The binder covers a surface of a bacteriophage protein made mostly of β-strands, where aromatic and aliphatic side chains lie among charged and polar ones.

The target sequence, possibly a single domain of the protein, is: MSNESTVRGYLTPVGDSPQYDEALEREISRWIRGVSGLQAKRVFPRWTDPQADIPNNGITWCAFGITTVPLPGFPANVQVGEDTSEQWAWESVTVICCFYGPQGAAMATAFRAGLFVEQNNTELNRVGLSIGDVGTIYNLPELINNQWVRRYDITITLTRKTTRTYNIKSIVDGNVTINTGD

The starting design is a 66-residue minibinder: SDDDFADMDDETSRAFLQQILEFLKRHGGGGYSRRQLRLIRRQAERFAAQGEEWAEELLRLLEELL

Here is the predicted structure of the unmutated complex.
Amino acid sequence: MSNESTVRGYLTPVGDSPQYDEALEREISRWIRGVSGLQAKRVFPRWTDPQADIPNNGITWCAFGITTVPLPGFPANVQVGEDTSEQWAWESVTVICCFYGPQGAAMATAFRAGLFVEQNNTELNRVGLSIGDVGTIYNLPELINNQWVRRYDITITLTRKTTRTYNIKSIVDGNVTINTGD
Amino acid sequence: SDDDFADMDDETSRAFLQQILEFLKRHGGGGYSRRQLRLIRRQAERFAAQGEEWAEELLRLLEELL
Repeated sequence: MSNESTVRGYLTPVGDSPQYDEALEREISRWIRGVSGLQAKRVFPRWTDPQADIPNNGITWCAFGITTVPLPGFPANVQVGEDTSEQWAWESVTVICCFYGPQGAAMATAFRAGLFVEQNNTELNRVGLSIGDVGTIYNLPELINNQWVRRYDITITLTRKTTRTYNIKSIVDGNVTINTGD
Repeated sequence: SDDDFADMDDETSRAFLQQILEFLKRHGGGGYSRRQLRLIRRQAERFAAQGEEWAEELLRLLEELL
């Protein structure tokens, strides 16, 4: 089966794919831990069924949720070699961070402040993510084990470029530029 | 502190449910899982049965979200 532009048929991407699901969750967890200072066991994805066991009520912790959507506009197709083309598209990655525990408000505020530290943004950029919007912190009640628990929510909108590679041969010199010599 | 351990009495529940109502009106249900929205609905039903109009409004909003 072909999967290249010189043969009839559909093309599928080759090589590495953009990260989704668990892989993206790991990168987002790493970012939240690094900026907030929370340990790994205190940062985990929310929206599980059944609900994960919550930490001890004396502990400050964070649960996060991720939503990805394509941004408006057409993807760009860029020839990067004689035999390959890259498709570039932009996505929004929205992260809802919920901070719980006795220092939840302080931690949410500190996390938000850390988003404006240049070195933190440089580290985030290394994984292809950029901050687009930083939301307001909201104090929201939640029912956990038949008890009202205070939580402090902040929503961050990130953007990223996704890249997909296809085996597409370039058309060498579709229009020839005439050289007069040398 | 004692404020981090929410009281489950009716006055406390009214305060939190009304806070949730205002949040959902402004931002939708994205901050709550479907399981959480169902638990909130169950609590709101108690107060709607007592004729409390804010609870009836909350139930109408939850029906659209669930």

In its first helix, Phe16, Leu17 and Ile20 gather around target Trp148 and Pro141, while Phe23 and His27 meet target Tyr138. The following loop and second helix add hydrogen bonds. All structures and outcomes are computed rather than measured, with each effect taken from a comparison of predicted interfaces. Each variant is made from, and compared with, the best design so far, called the incumbent.

## Variant 1

Ser33→Thr, in the binder loop between the first two helices, ranks lower. Ser33 has no stable target contact, and the variant cannot be placed reliably, so contacts do not explain the loss. A β-branched side chain may suit this loop poorly.

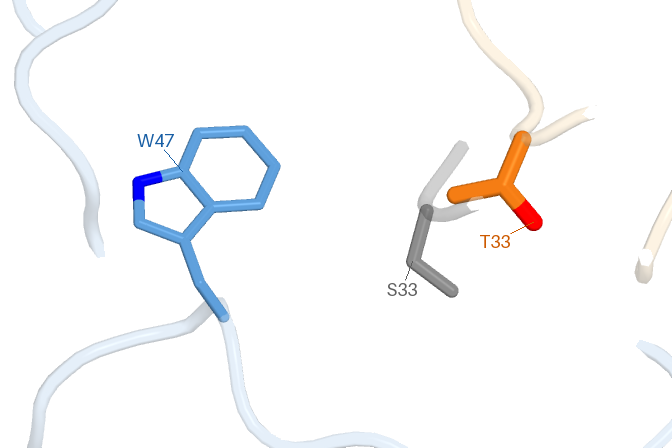
Ser33→Thr near target Trp47, with the old side chain gray, the new one orange and target residues blue. Here and below, any dashes link polar atoms that lie close in one sampled model; some don't hold up in repeat predictions, and the text doesn't count them.

## Variant 2

Met8→Leu with Gly30→Arg ranks about level, and the incumbent stays. In the binder's N-terminal loop, Met8 lies against target Leu143, Asn146 and Trp148; the shorter leucine no longer reaches Trp148. Position 30 stays free of the target. Binder Asp4 gains a backbone hydrogen bond to target Asn146, and binder Gln36 switches its bond from the backbone of target Leu143 to Glu142.

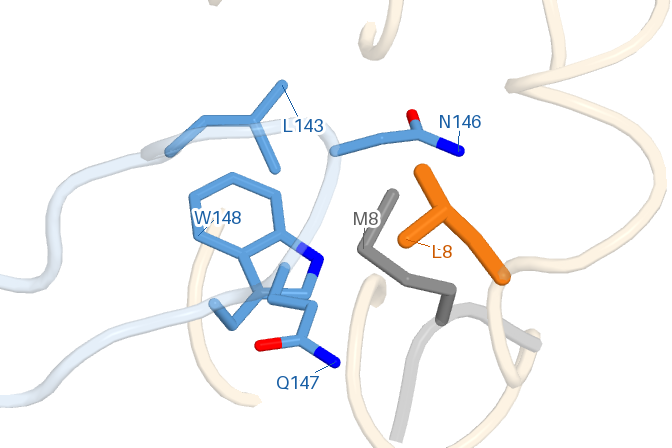
Met8→Leu beside target Leu143, Asn146, Gln147 and Trp148.

## Variant 3

Ala6→Asp makes no appreciable predicted difference and is not kept. Neither residue engages the target from this loop position. Binder Met8 loses target Leu143 and Asn146 while binder Gln43 picks up Leu143, shifts that may offset each other.

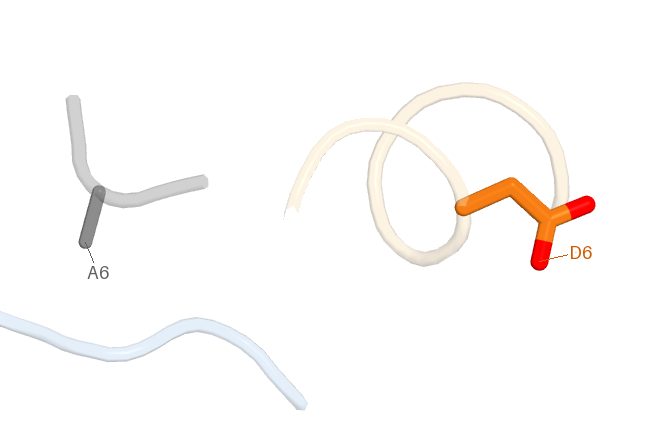
Ala6→Asp, with the old binder overlaid on the new pose and no target residue near enough to draw.

## Variant 4

Met8→Tyr is disfavored by the calculation. Methionine's fit against target Leu143, Asn146 and Trp148 gives way to an uncertain binding mode. A rigid ring may be too bulky where leucine is tolerated.

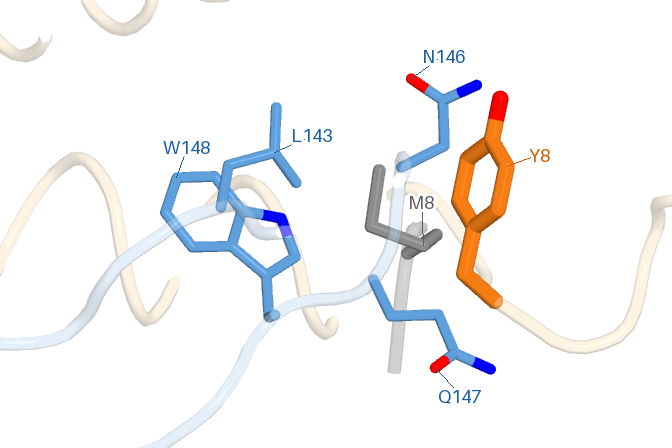
Met8→Tyr beside target Leu143, Asn146, Gln147 and Trp148.

## Variant 5

Leu39→Gln, in the binder's second helix, is predicted to bind worse. Leucine only grazes target Leu143, yet the glutamine variant has no dependable placement. A nonpolar side chain here may support the helix arrangement or shelter the interface edge.

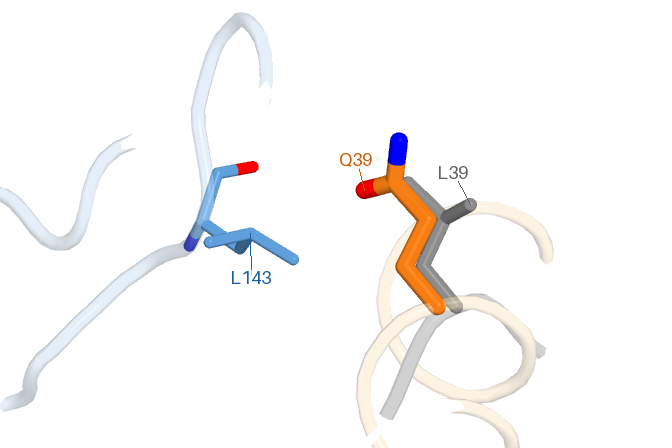
Leu39→Gln next to target Leu143.

## Variant 6

Ala6→Asp with Leu39→Lys gives a predicted loss, and the pose is uncertain. Because Ala6→Asp alone is neutral, the likelier cause is lysine, which puts a charge where leucine brushes the hydrophobic Leu143 of the target.

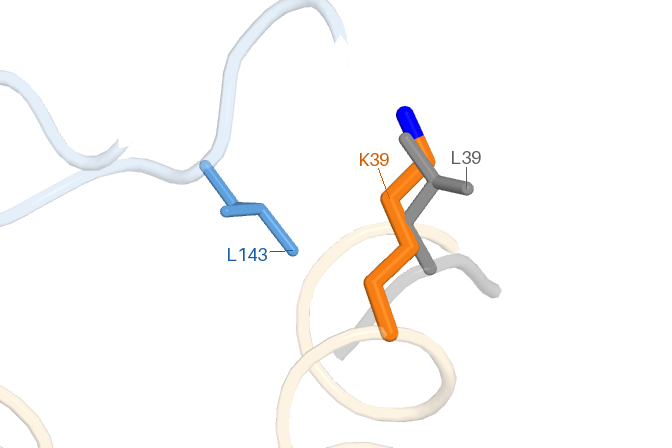
Leu39→Lys next to target Leu143.

## Variant 7

Tyr32→Phe ranks far lower. This binder loop tyrosine rests on target Pro141 and hydrogen-bonds to its backbone. Phenylalanine lacks only the hydroxyl, yet the complex is no longer well defined, suggesting that the bond anchors the loop.

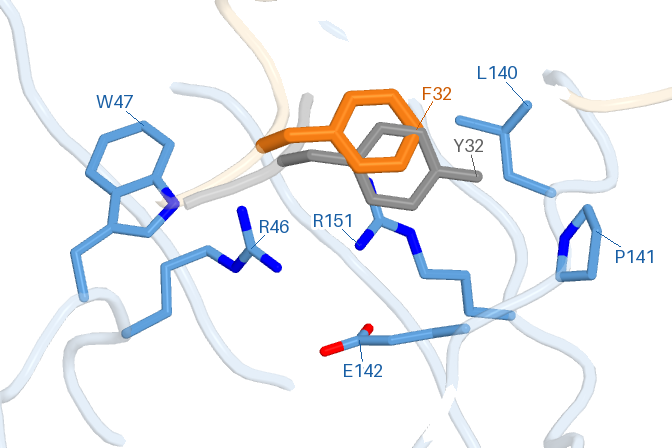
Tyr32→Phe overlaid on the earlier pose, among target Arg46, Leu140, Pro141, Glu142 and Arg151.

## Variant 8

His27→Trp with Tyr32→Trp produces a large predicted loss. Binder His27 contacts target Tyr138 and binder Tyr32 bonds to target Pro141, whereas the variant cannot be positioned with confidence. Losing the tyrosine hydroxyl could be enough, so the effect of Trp27 remains unknown.

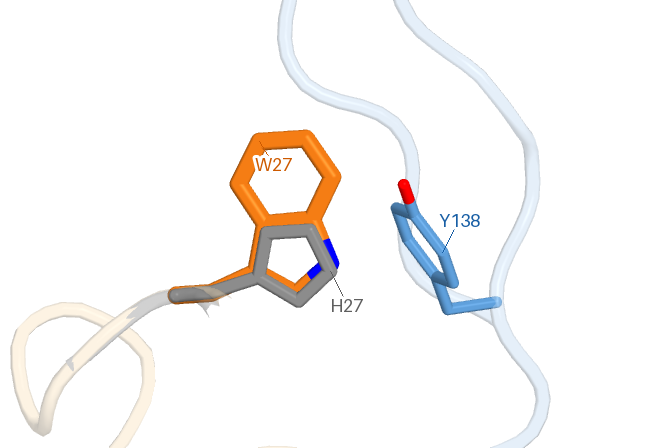
His27→Trp overlaid on the earlier pose, beside target Tyr138.

## Variant 9

Ala6→Glu with Leu39→Gln ranks below the incumbent, and its placement is unreliable. Binder Ala6 has no lasting contact to lose, while Leu39→Gln is disfavored alone. Polarity near target Leu143 is again the simpler explanation.

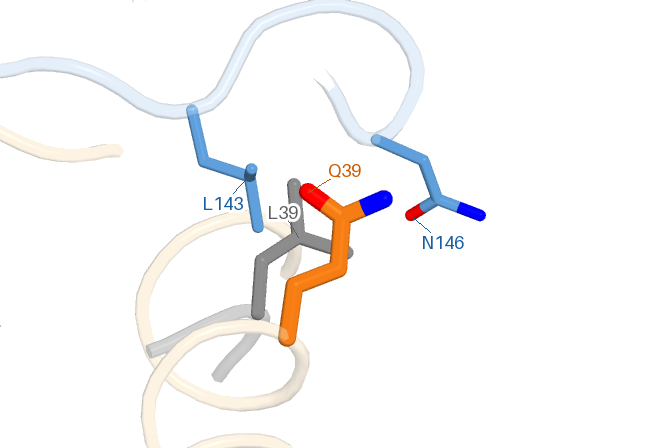
Leu39→Gln near target Leu143 and Asn146.

## Variant 10

Met8→Thr with Gly30→Lys leaves the ranking essentially unchanged and is not carried forward. Threonine retains target Trp148 but gives up Leu143 and Asn146, and lysine finds no steady partner. Binder Gln43 gains target Leu143, and binder Gln36 again switches to target Glu142. Methionine's full reach appears dispensable.

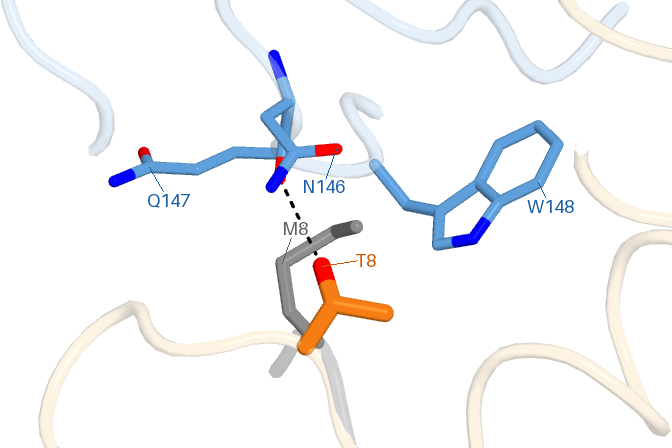
Met8→Thr near target Asn146, Gln147 and Trp148, with the old binder overlaid on the new pose.

## Variant 11

Phe16→Val with Arg35→Phe is predicted to bind worse, with no clear pose. Binder Phe16 spans target Pro141 and Trp148, which the smaller valine probably covers poorly. Binder Arg35 only skims target Gln51, but replacing its charge with a hydrophobic ring may also matter; the effects are not separated.

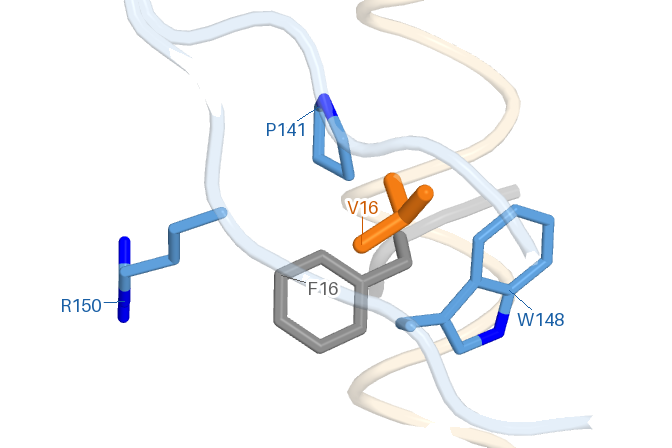
Phe16→Val beside target Pro141, Trp148 and Arg150.

## Variant 12

Met8→Thr with Ser33→Phe is disfavored, and the resulting contacts are uncertain. Since Thr8 is tolerated in variant 10, suspicion falls on position 33. Both variants replacing this serine rank lower although it has no steady target contact, which suggests a role in shaping the binder loop.

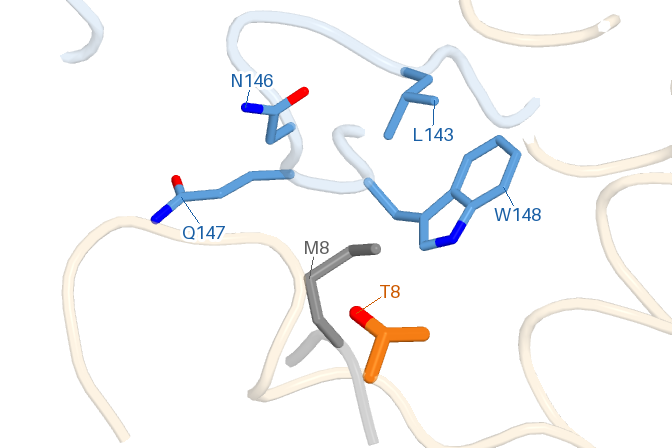
Met8→Thr beside target Leu143, Asn146, Gln147 and Trp148.

## Variant 13

Gly31→His yields a large predicted gain and becomes the incumbent. Glycine offers only a backbone hydrogen bond to target Arg151. Histidine keeps it and adds another to target Arg46, while settling against target Ile96, Tyr138, Leu140 and Asp153 and hydrogen-bonding to Asp153.

Imidazole plausibly suits this mixed patch because it combines a flat face for nonpolar neighbors with a donor for the carboxylate. Nearby, binder Tyr32 gains contact with target Arg151, and binder Gln36 trades its bond to the Leu143 backbone for bonds to target Arg46 and Glu142.

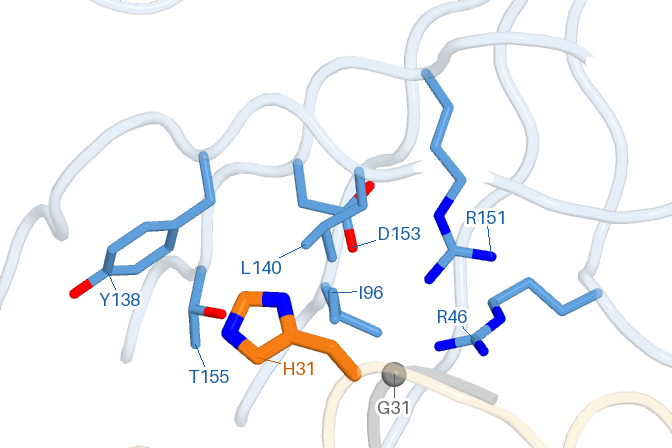
Gly31→His among target Arg46, Ile96, Tyr138, Leu140, Arg151 and Asp153.

## Variant 14

Thr12→Glu with Gln43→Val ranks higher, and both join His31 in the incumbent. In the first helix, Glu12 lies against target Trp148, which threonine scarcely reaches, perhaps thanks to its longer side chain. In the second, Gln43's contact with target Leu143 gives way to valine's marginal approach to Leu143 and Trp148.

Binder Asp7 and the backbone of Asp4 gain hydrogen bonds to target Asn146, and binder Leu39 closes onto target Leu143. Neither mutation can be credited alone.

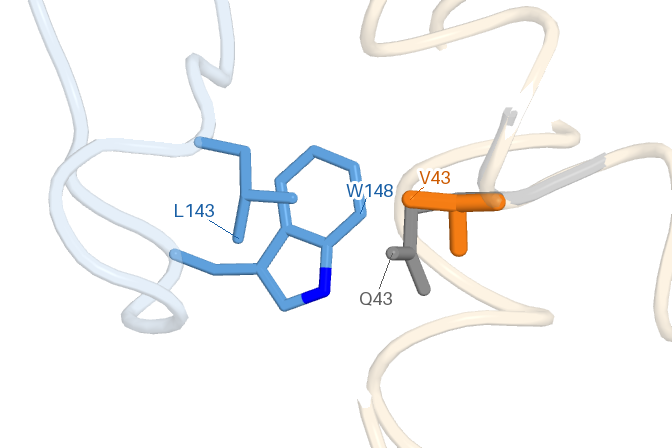
Gln43→Val near target Leu143 and Trp148.

## Variant 15

His31→Ala is a predicted loss against the new incumbent. Alanine preserves the backbone bonds to target Arg46 and Arg151 but loses the contacts with Ile96, Tyr138, Leu140 and Asp153. Bonds from binder Asp7 to target Asn146 and binder Gln36 to target Arg151 also disappear. Histidine's advantage thus seems to involve its side chain as well as backbone placement.

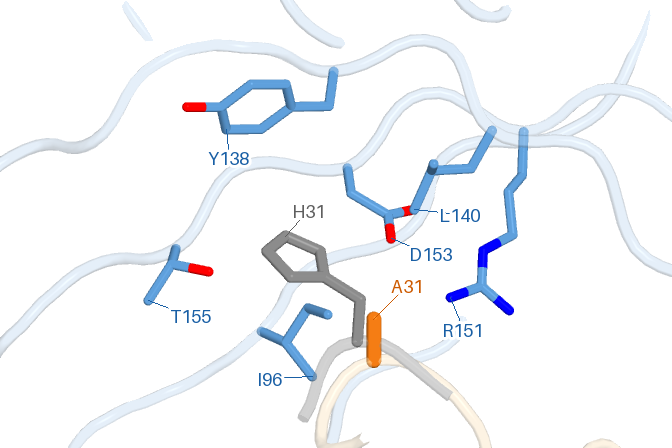
His31→Ala among target Ile96, Tyr138, Leu140, Arg151 and Asp153.

## Variant 16

His31→Ala with Val43→Ala ranks lower. Position 31 again retains only its backbone bonds, and Ala43 keeps just a faint contact with target Leu143. Binder Asp7 loses target Asn146, and binder Tyr32 loses target Leu140. Removing the imidazole could account for the result, leaving the role of position 43 unresolved.

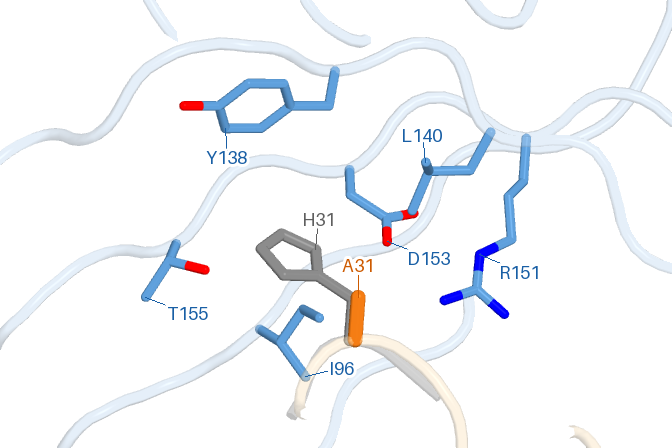
His31→Ala in the double mutant, near target Ile96, Tyr138, Leu140 and Asp153.

## Variant 17

Asp4→Glu with Phe23→Arg is strongly disfavored by the calculation, and no reliable complex emerges. Binder Asp4 bonds to target Asn146 through its backbone, which glutamate could also do. Binder Phe23 covers target Tyr138 and Leu140, so a charge on that nonpolar patch is the more probable cause, though it is not tested alone.

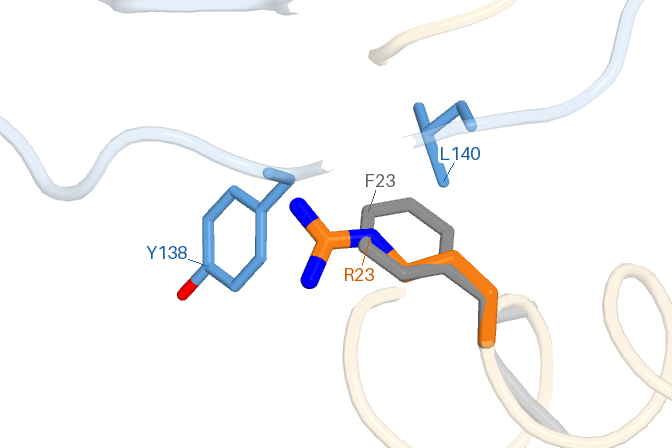
Phe23→Arg overlaid on the earlier pose, beside target Tyr138 and Leu140.

## What the predictions favor

The best design is variant 14, which carries Thr12→Glu, Gly31→His and Gln43→Val. It ranks far higher than the start and has a confidently predicted interface.

Its sequence is: SDDDFADMDDEESRAFLQQILEFLKRHGGGHYSRRQLRLIRRVAERFAAQGEEWAEELLRLLEELL

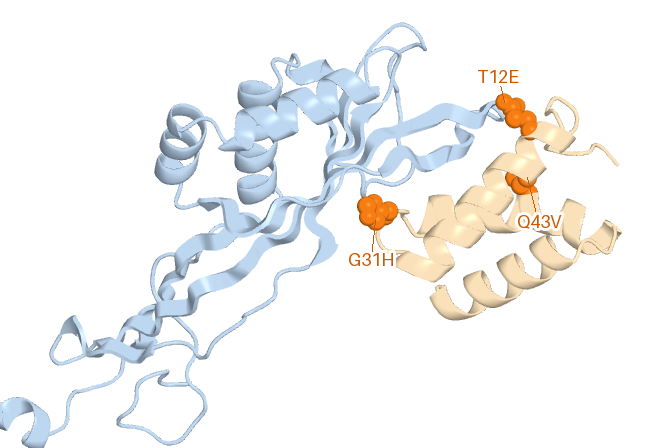
The final complex, with the target pale blue, the binder pale orange and side chains that differ from the start as orange spheres.

The predictions favor a hydrophobic face on the binder's first helix, with Phe16, Leu17 and Ile20 over the target's Pro141 and Trp148 patch, and Phe23 over target Tyr138 and Leu140. In the following binder loop, they favor histidine at 31, bridging nonpolar target residues and Asp153, and tyrosine at 32, whose hydroxyl reaches the backbone of target Pro141. From the second helix, polar Gln36 bonds to target Arg46, Glu142 and Arg151, and nonpolar Leu39 meets target Leu143. Binder Glu12 and Val43 are favored as a pair.

Binder positions 6 and 30 appear permissive, and position 8 accepts leucine or threonine but not tyrosine. The calculation argues against removing the ring at 31 or the hydroxyl at 32, enlarging Ser33, or making position 39 polar. On the less direct evidence of paired mutations, it also argues against shrinking Phe16 or placing a charge at 23.